Student: What chemical problem does this site on the Burkholderia universal stress protein pose?

Tutor: It mixes greasy side chains, charged groups and a strand with backbone hydrogen bonds to offer. A binder must cover the grease without stranding the polar groups. All structures and binding effects here are predictions, not measurements, and could be wrong.

Student: The target is: MYERIFAALDGSRSARLALDEAITLARDSGSLIIALCVVSDTPRIADVDSGYIDQRDPAGLAADEAAIAASDAETAFQLAGVRGIAQTIDACGENVSDVLARAAAEYDADLIVIGTHGRRGVRRLLLGSVAESLVRIADRPVLVVREGARACAGM

Our first reference, the 76-residue minibinder to beat, is: NNNSSYYGPNGDLYPLFINRVTKKTAKKFAKKYKKRYRKLYGGDVEVILESDDDDDDDDDERKLYTITIERRKKSQ

Predicted structure:
């Protein structure tokens, strides 16, 4: 069905569900998976009146978190027996969704797969800001995978 | 394991959404997920297909659609 599947990683549960869906599609058709985790080390300019706010784009990860997410993806590829590449890329102050859309184009991906919630997702929302932005701006199909409702957290 | 992580912690169906697909691809996608969910859960799915542009001819192979696939809930 697809030859090159681009998967966005951020260490969240919904991103892992999206990666698992990409793996399932790749097992069926022998696709290559390109998994990318965006590093956002450059803080956004905060309102001076609010004081000492050092805000990075919350959709991006610190470099060490991104390395862990990429390593986990490589392990998942090996366990599932699929072809995959896991990488990190620095956003360098750009929005995470713009970085992802450009990277998917540079890899000539014919499908983008992303989770509906990022690291700071609201459980009752259908789409996180990155997924919503990618659906609008990407020039290729975007598959959005949503985390299912849980009956009880037990906590 | 692959199976437990694939479908979330309690095995519930979660919505799948894909845009910018041809009607042919949307039908293939729908068939694939219907078969998968029937095997795993014994249930059925609801498929919602919406065109991306009202002015296009429905017979145009290049017309793009958005498809949403959700597990069908029982009515009360």
């Amino acid at each position: 069905m697809y030859e090159r599947i681009f998967a966005a990683l951020d260490g969240s549960r919904s991103a892992r569900l999206a990666l698992d869906e990409a793996i399932t599609l790749a097992r069926d058709s022998g696709s290559l998976i390109i998994a990318l985790c965006v590093v956002s080390d450059t803080p956004r300019i905060a309102d001076v009146d609010s004081g000492y706010i050092d805000q990075r784009d919350p959709a991006g990860l610190a470099a060490d978190e991104a390395a862990i997410a990429a390593s986990d993806a490589e392990t998942a590829f090996q366990l599932a027996g699929v072809r995959g590449i896991a990488q990190t890329i620095d956003a360098c102050g750009e929005n995470v969704s713009d970085v992802l859309a450009r990277a998917a184009a540079e890899y000539d991906a014919d499908l983008i797969v992303i989770g509906t919630h990022g690291r700071r997702g609201v459980r009752r929302l259908l789409l996180g800001s990155v997924a919503e932005s990618l659906v609008r701006i990407a020039d290729r199909p975007v598959l959005v995978v949503r985390e299912g409702a849980r009956a009880c957290a037990g906590m | 394991n692959n199976n437990s992580s694939y479908y979330g912690p309690n095995g519930d169906l979660y919505p799948l959404f894909i845009n910018r697909v041809t009607k042919k691809t949307a039908k293939k996608f729908a068939k694939k997920y219907k078969k998968r969910y029937r095997k795993l859960y014994g249930g059925d799915v609801e498929v919602i297909l919406e065109s991306d542009d009202d002015d296009d001819d429905d017979d145009d192979e290049r017309k793009l659609y958005t498809i949403t696939i959700e597990r069908r809930k029982k009515s009360q």

Binder Y14 rests against target L17 and V145, and binder I18 against target P141, V142 and L143. Does Y14D/I18W cost us anything in binding?

Tutor: Yes, predicted binding falls sharply, and no reliable pose emerges. Aspartate may suit the greasy patch poorly, or tryptophan may crowd the strand.

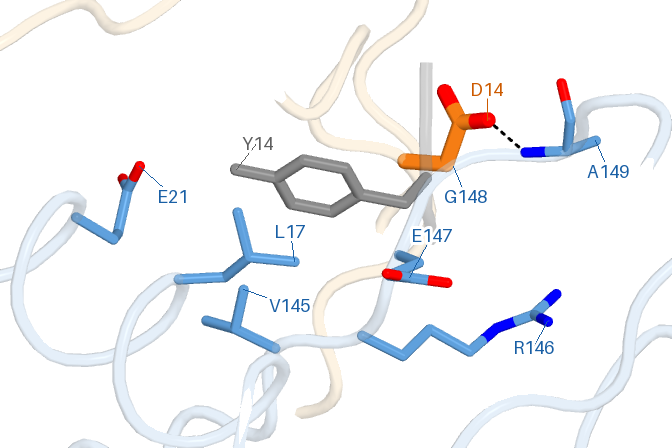
Y14D near target L17 and V145, with the old side chain gray, the new one orange and target residues blue. Throughout, dashed lines are the polar contacts of just the one model drawn; the text counts only contacts that most of the models share.

Student: Binder N2 has no lasting contact. Binder N19 hydrogen-bonds to the backbone of target V135 and V142, and binder R20 to that of target D139, while lying along target D139, R140 and P141. Suppose N2E/N19I/R20Y were present. Would this be a poorer binder?

Tutor: Yes, a poorer one in the model, and differently docked. Binder E2 stays idle, I19 touches target L143, and binder Y20 meets target V135 and takes over the backbone pairing with V142. Losing the side-chain hydrogen bonds may let the strand slip.

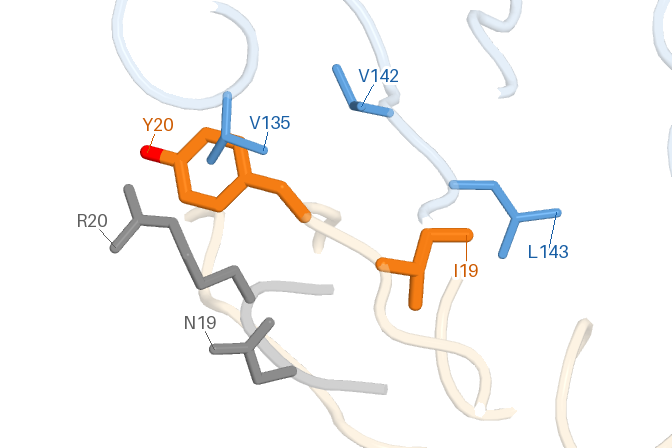
R20Y and N19I by target V135, V142 and L143, with the old binder laid onto the new pose.

Student: Binder F17 contacts target V135 and pairs backbones with target V144. Should Y14P/F17Q/N19A be avoided?

Tutor: Yes, predicted binding drops steeply, with no trustworthy pose. Alanine cannot replace asparagine's side-chain hydrogen bonds, but any of the three could contribute.

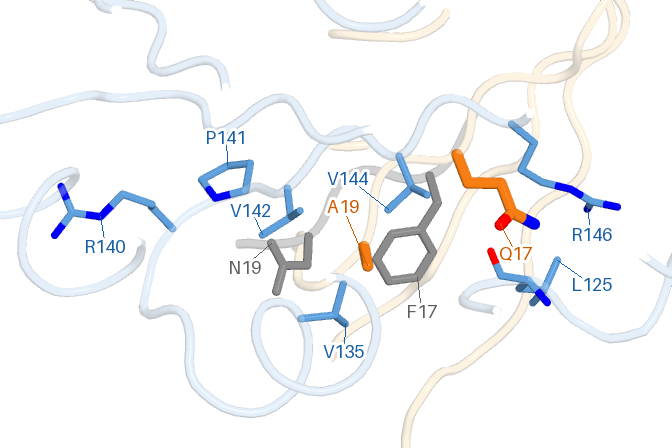
F17Q and N19A near target V135, V142 and V144.

Student: Binder V21 only grazes target Y2 and P141, beside the contacts of binder I18 and R20. Would you expect I18T/R20K/V21L to help engage the target?

Tutor: No, it should hinder engagement badly, and the binder cannot be placed with confidence. Threonine offers less nonpolar surface, and lysine keeps arginine's charge without its hydrogen-bonding geometry; either might matter.

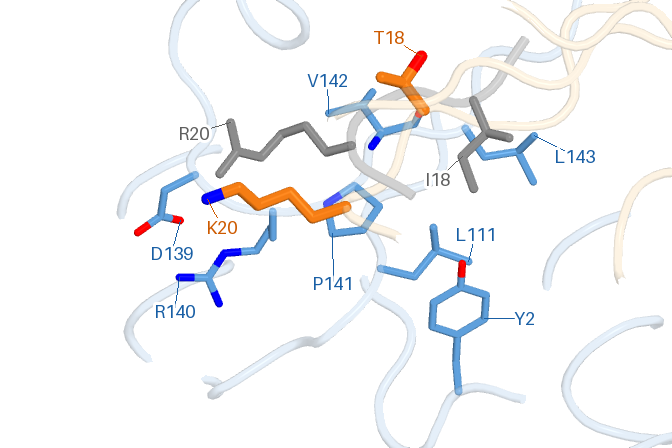
I18T and R20K near target D139, P141 and L143, with the mutant laid onto the earlier pose.

Student: Binder R36 forms a salt bridge with target E21, and binder F17 touches target V135 and V144. Does F17Y/R36S cost us anything?

Tutor: Yes, much of the predicted binding is lost, along with any dependable pose. Serine cannot form that salt bridge, though the added hydroxyl may also be unwelcome.

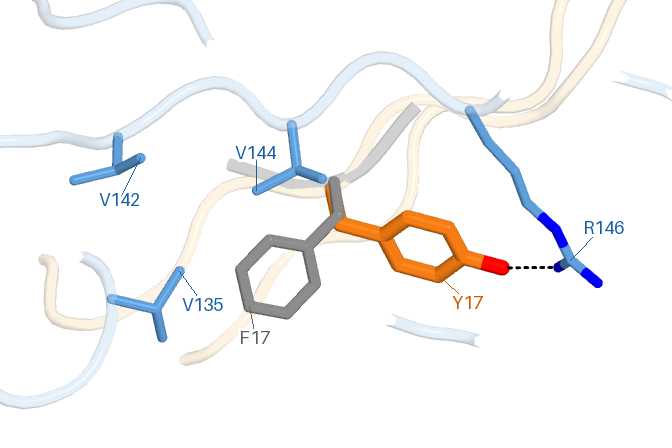
F17Y near target V135 and V144.

Student: Suppose I18K/N19I were present, changing both binder residues that meet target V142. Would binding be poorer?

Tutor: Yes, far poorer by prediction, with no settled pose. The pair puts charge at a nonpolar contact and hydrocarbon at a hydrogen-bonding one, plausibly a double mismatch.

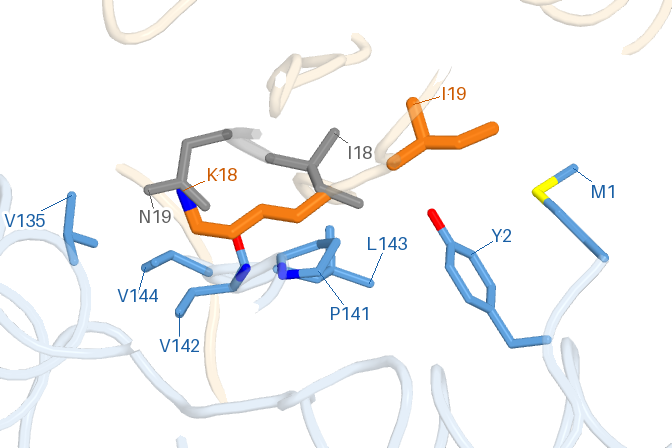
I18K and N19I near target V135, V142 and L143, with the mutant laid onto the earlier pose.

Student: Binder Y33 leans on target E21 and hydrogen-bonds to it, while binder N19 and R20 bond to target backbone. Should N19S/R20M/Y33L be avoided?

Tutor: Yes, computed binding plunges and the placement is uncertain. Methionine and leucine lack side-chain donors, and serine is short, so several hydrogen bonds probably go together.

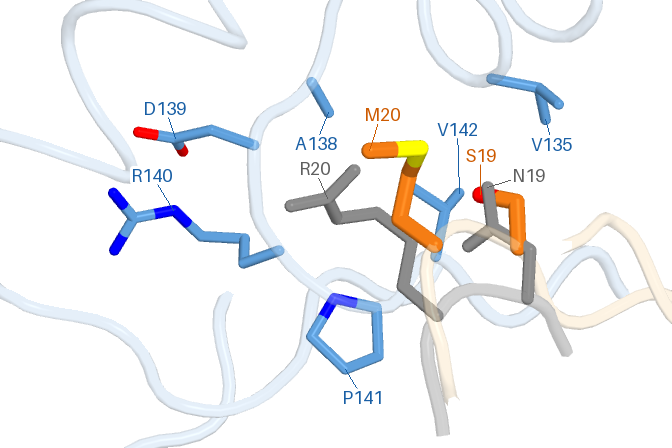
N19S and R20M near target V135, D139 and V142.

Student: Binder P15 sits against target R146 and pairs with its backbone; binder R20 holds the loop at target D139. Would you expect P15F/R20L to help?

Tutor: No, it should hinder engagement. In a shifted pose, binder F15 keeps proline's contacts, while L20 touches target D139 and R140 but loses the hydrogen bond and target P141. That makes the arginine's loss the likelier cause.

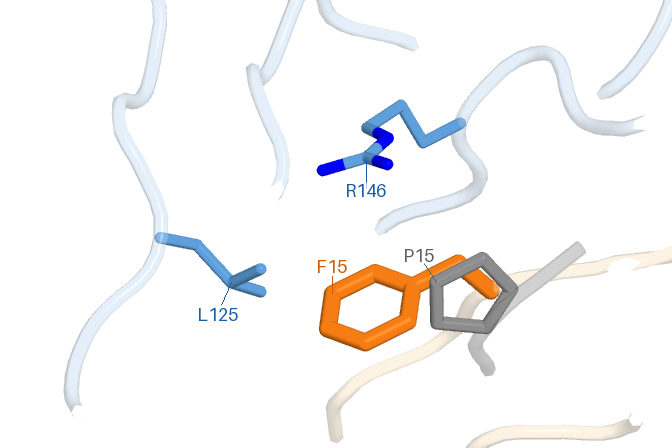
P15F near target L125 and R146.

Student: Binder Y6 just brushes target L17, which binder Y14 also contacts, and binder N19 bonds to target V135 and V142. Does Y6Q/Y14K/N19D cost us anything?

Tutor: Yes, a great deal in the prediction, which finds no convincing pose. Aspartate resembles asparagine in shape but cannot donate to backbone carbonyls, one possible cause among three substitutions.

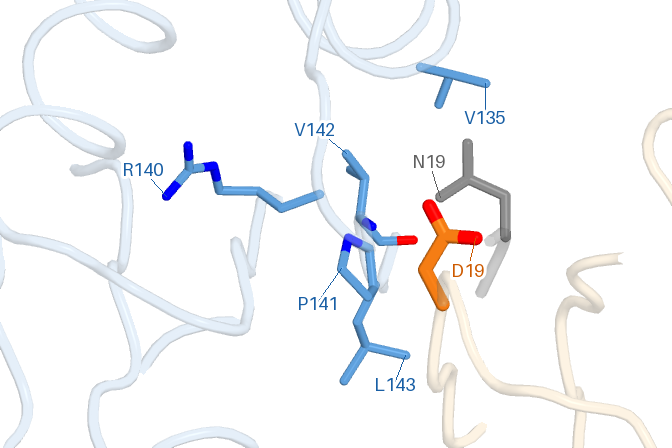
N19D near target V135 and V142, with the mutant laid onto the earlier pose.

Student: Binder F17 and N19 both reach target V135. Suppose F17Y/N19D were present. Would this be a poorer binder?

Tutor: Yes, it is modelled as much poorer, again without a reliable placement. Each substitution has appeared in another losing mutant, but neither alone, so the blame stays unassigned.

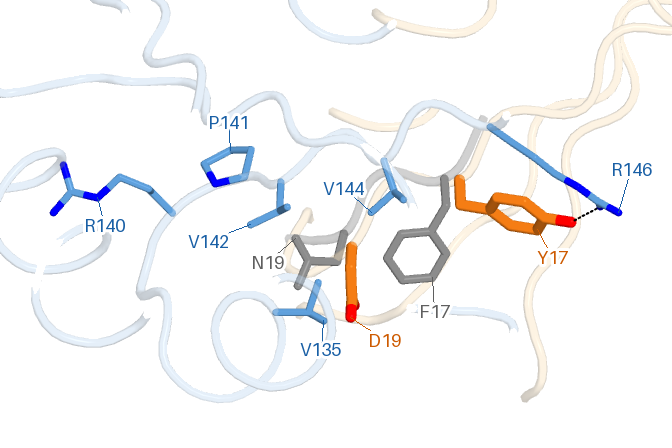
F17Y and N19D near target V135, V142 and V144.

Student: Binder L16 nestles against target L143 and V145, and binder F29 against target M1 and Y2. Should L16I/F29V be avoided?

Tutor: No, it boosts predicted binding and becomes the reference. Binder I16 touches target E21 and L143, binder V29 keeps only target M1, and binder I18 leaves target P141. These contacts don't explain the gain, though both replacements remain nonpolar.

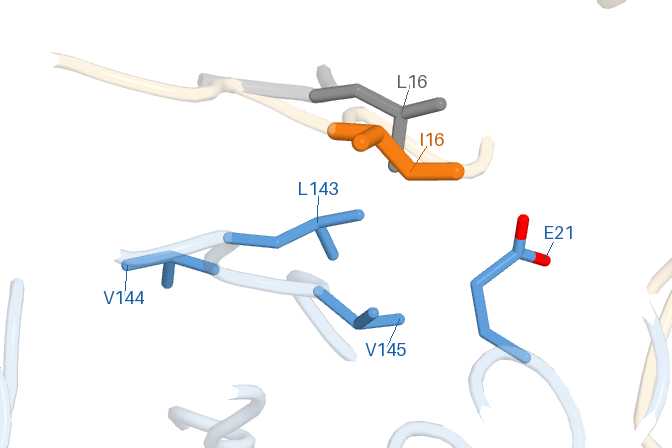
L16I near target E21, L143 and V145.

Student: Now binder I16 touches target E21 and L143, binder F17 touches target L127, V135 and V144, and binder L40 has no regular partner. Would you expect I16L/F17Q/L40E to help?

Tutor: Yes, it should help, and this mutant is the new reference. The pose shifts: binder L16 hardly reaches target L143 and V144, binder Q17 keeps just the backbone bond to target V144, and binder E40 makes no lasting contact.

Binder Y14 leaves target L17, but binder D12 moves against that leucine and forms a salt bridge with target R13, while binder L13 meets target E21. These loop contacts may explain the gain, though no single substitution can be credited. F17Q was also in a heavily losing mutant, so its context seems to matter.

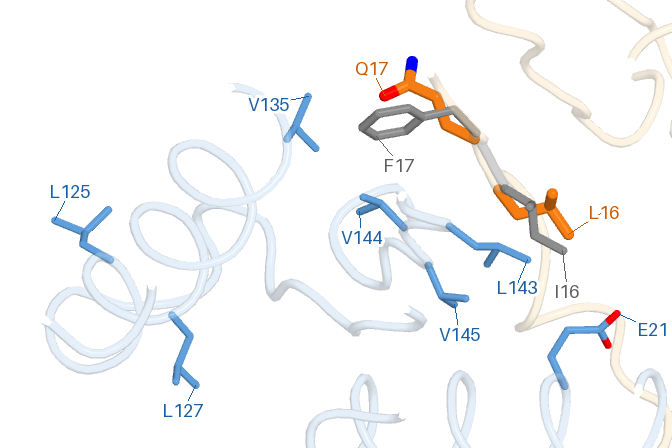
F17Q and I16L near target V135, L143 and V144.

Student: Here binder Y14 has no steady partner, binder P15 pairs with target R146, and binder R20 still bonds to target D139. Does Y14P/P15L/R20K cost us anything?

Tutor: Yes, predicted binding declines. Binder P14 skims target R146 and binder L15 keeps the backbone bond, but K20 touches only target R140 and P141. The pose shifts, adding nonpolar contacts at binder L16 and I18 while undoing those gained by D12 and L13, apparently a poor trade.

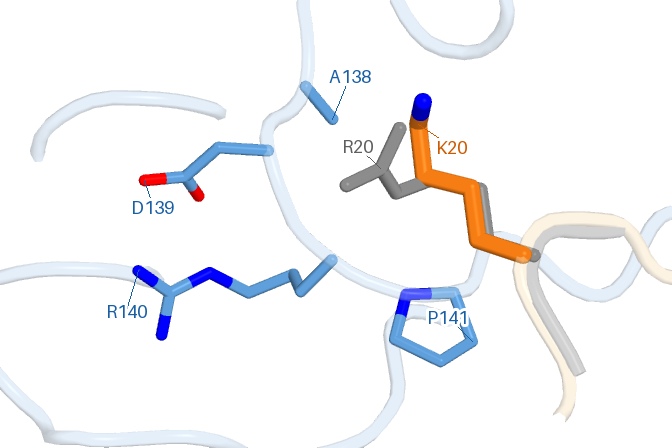
R20K near target D139, R140 and P141.

Student: Suppose only Y14P/P15L were present, around that same bond to target R146. Would binding be poorer than the reference?

Tutor: Yes, still poorer in the model, so the lysine isn't needed for a loss. The backbone bond survives, and binder L13 moves to target T116 and R146, but leaves target E21; binder D12 again loses target R13 and L17. Moving the proline probably reshapes the loop.

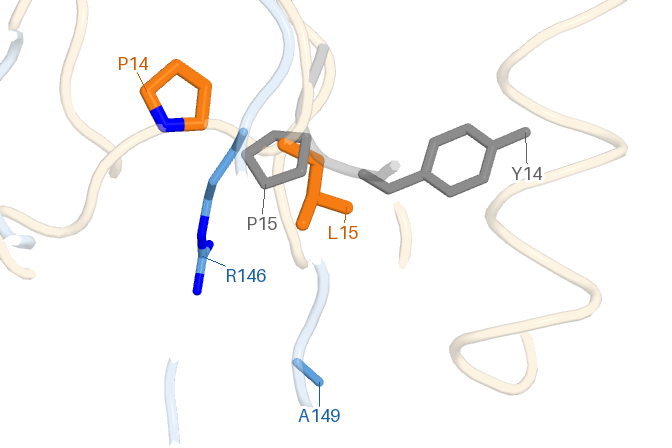
P15L and Y14P near target R146 and A149.

Student: Binder P15 and N19 bond to the target's backbone, and binder R36 pairs with target E21. Should P15K/N19A/R36N be avoided?

Tutor: Yes, predicted binding drops heavily, leaving no credible pose. Removing the asparagine's amide and the salt bridge together may loosen both strand and helix.

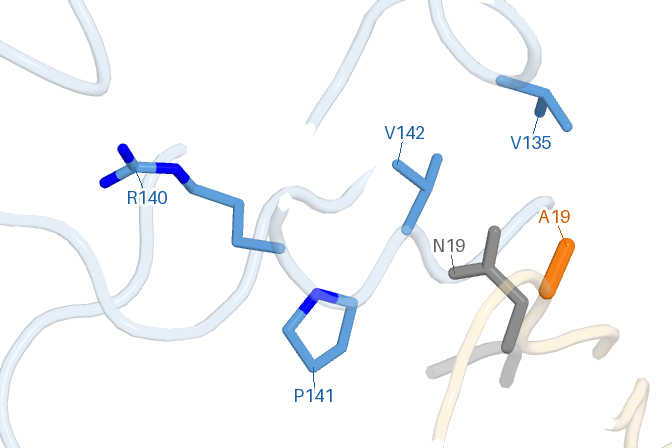
N19A near target V135 and V142.

Student: Binder S5 has no lasting contact, while binder Y6 now lies against target R13 and R16. Would you expect S5A/Y6H to help?

Tutor: No, it should hinder engagement. Neither new residue holds onto the target. In the shifted pose, binder Y14 and L16 gain contacts, but D12 and L13 lose those with target R13, L17 and E21. Tyrosine's larger ring may steady the loop against the arginines.

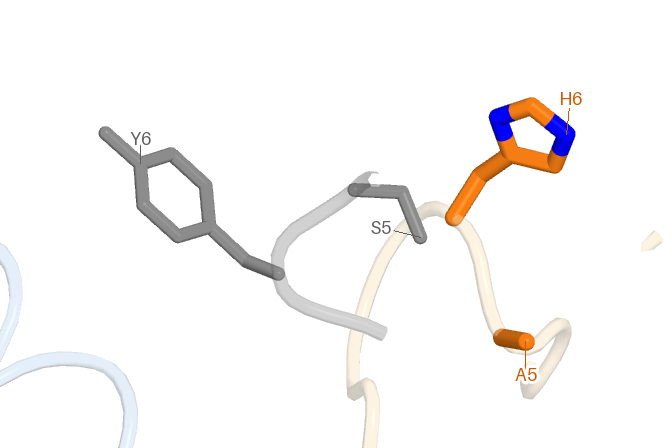
Y6H and S5A, with the old binder laid onto the new pose and no target residue near enough to show.

Student: Which design comes out best overall?

Tutor: The one carrying F17Q/F29V/L40E, with leucine restored at 16. It is predicted to bind far better than the start, through a confidently modelled interface.

Its sequence is: NNNSSYYGPNGDLYPLQINRVTKKTAKKVAKKYKKRYRKEYGGDVEVILESDDDDDDDDDERKLYTITIERRKKSQ

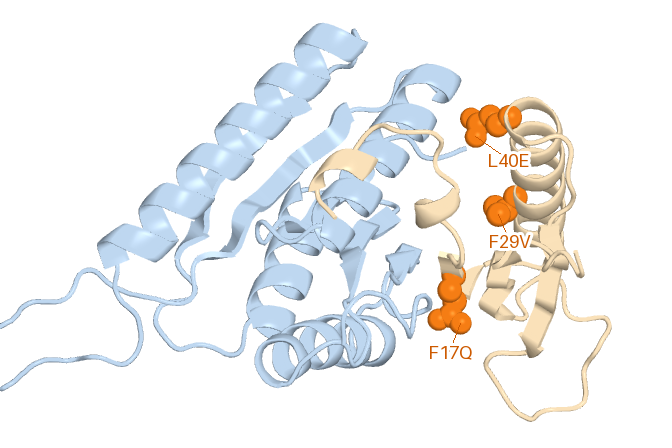
The final complex, with the target pale blue, the binder pale orange and side chains changed from the start as orange spheres.

Student: So what does this target want from a binder?

Tutor: The predictions favor backbone pairing from binder positions 15, 17 and 19 to target R146, V144 and V142. They favor isoleucine at binder 18 against target L143, with asparagine at 19 and arginine at 20 bonding to the backbone of target V135, V142 and D139. Position 17 can do without an aromatic ring, at least in this setting.

On the binder's helix, they favor Y33 and R36 facing target E21, and K32 facing target D28; valine at 29 suffices against target M1. In the loop, they favor Y6 against target R13 and R16, an acid at 12 for target R13, and leucine at 13 against target E21 and V145.

They argue against shifting the proline from 15 to 14, or replacing binder I18, N19, R20, Y33 or R36. Every mutant that did so fared worse, though each carried several substitutions, so the individual preferences remain inferences.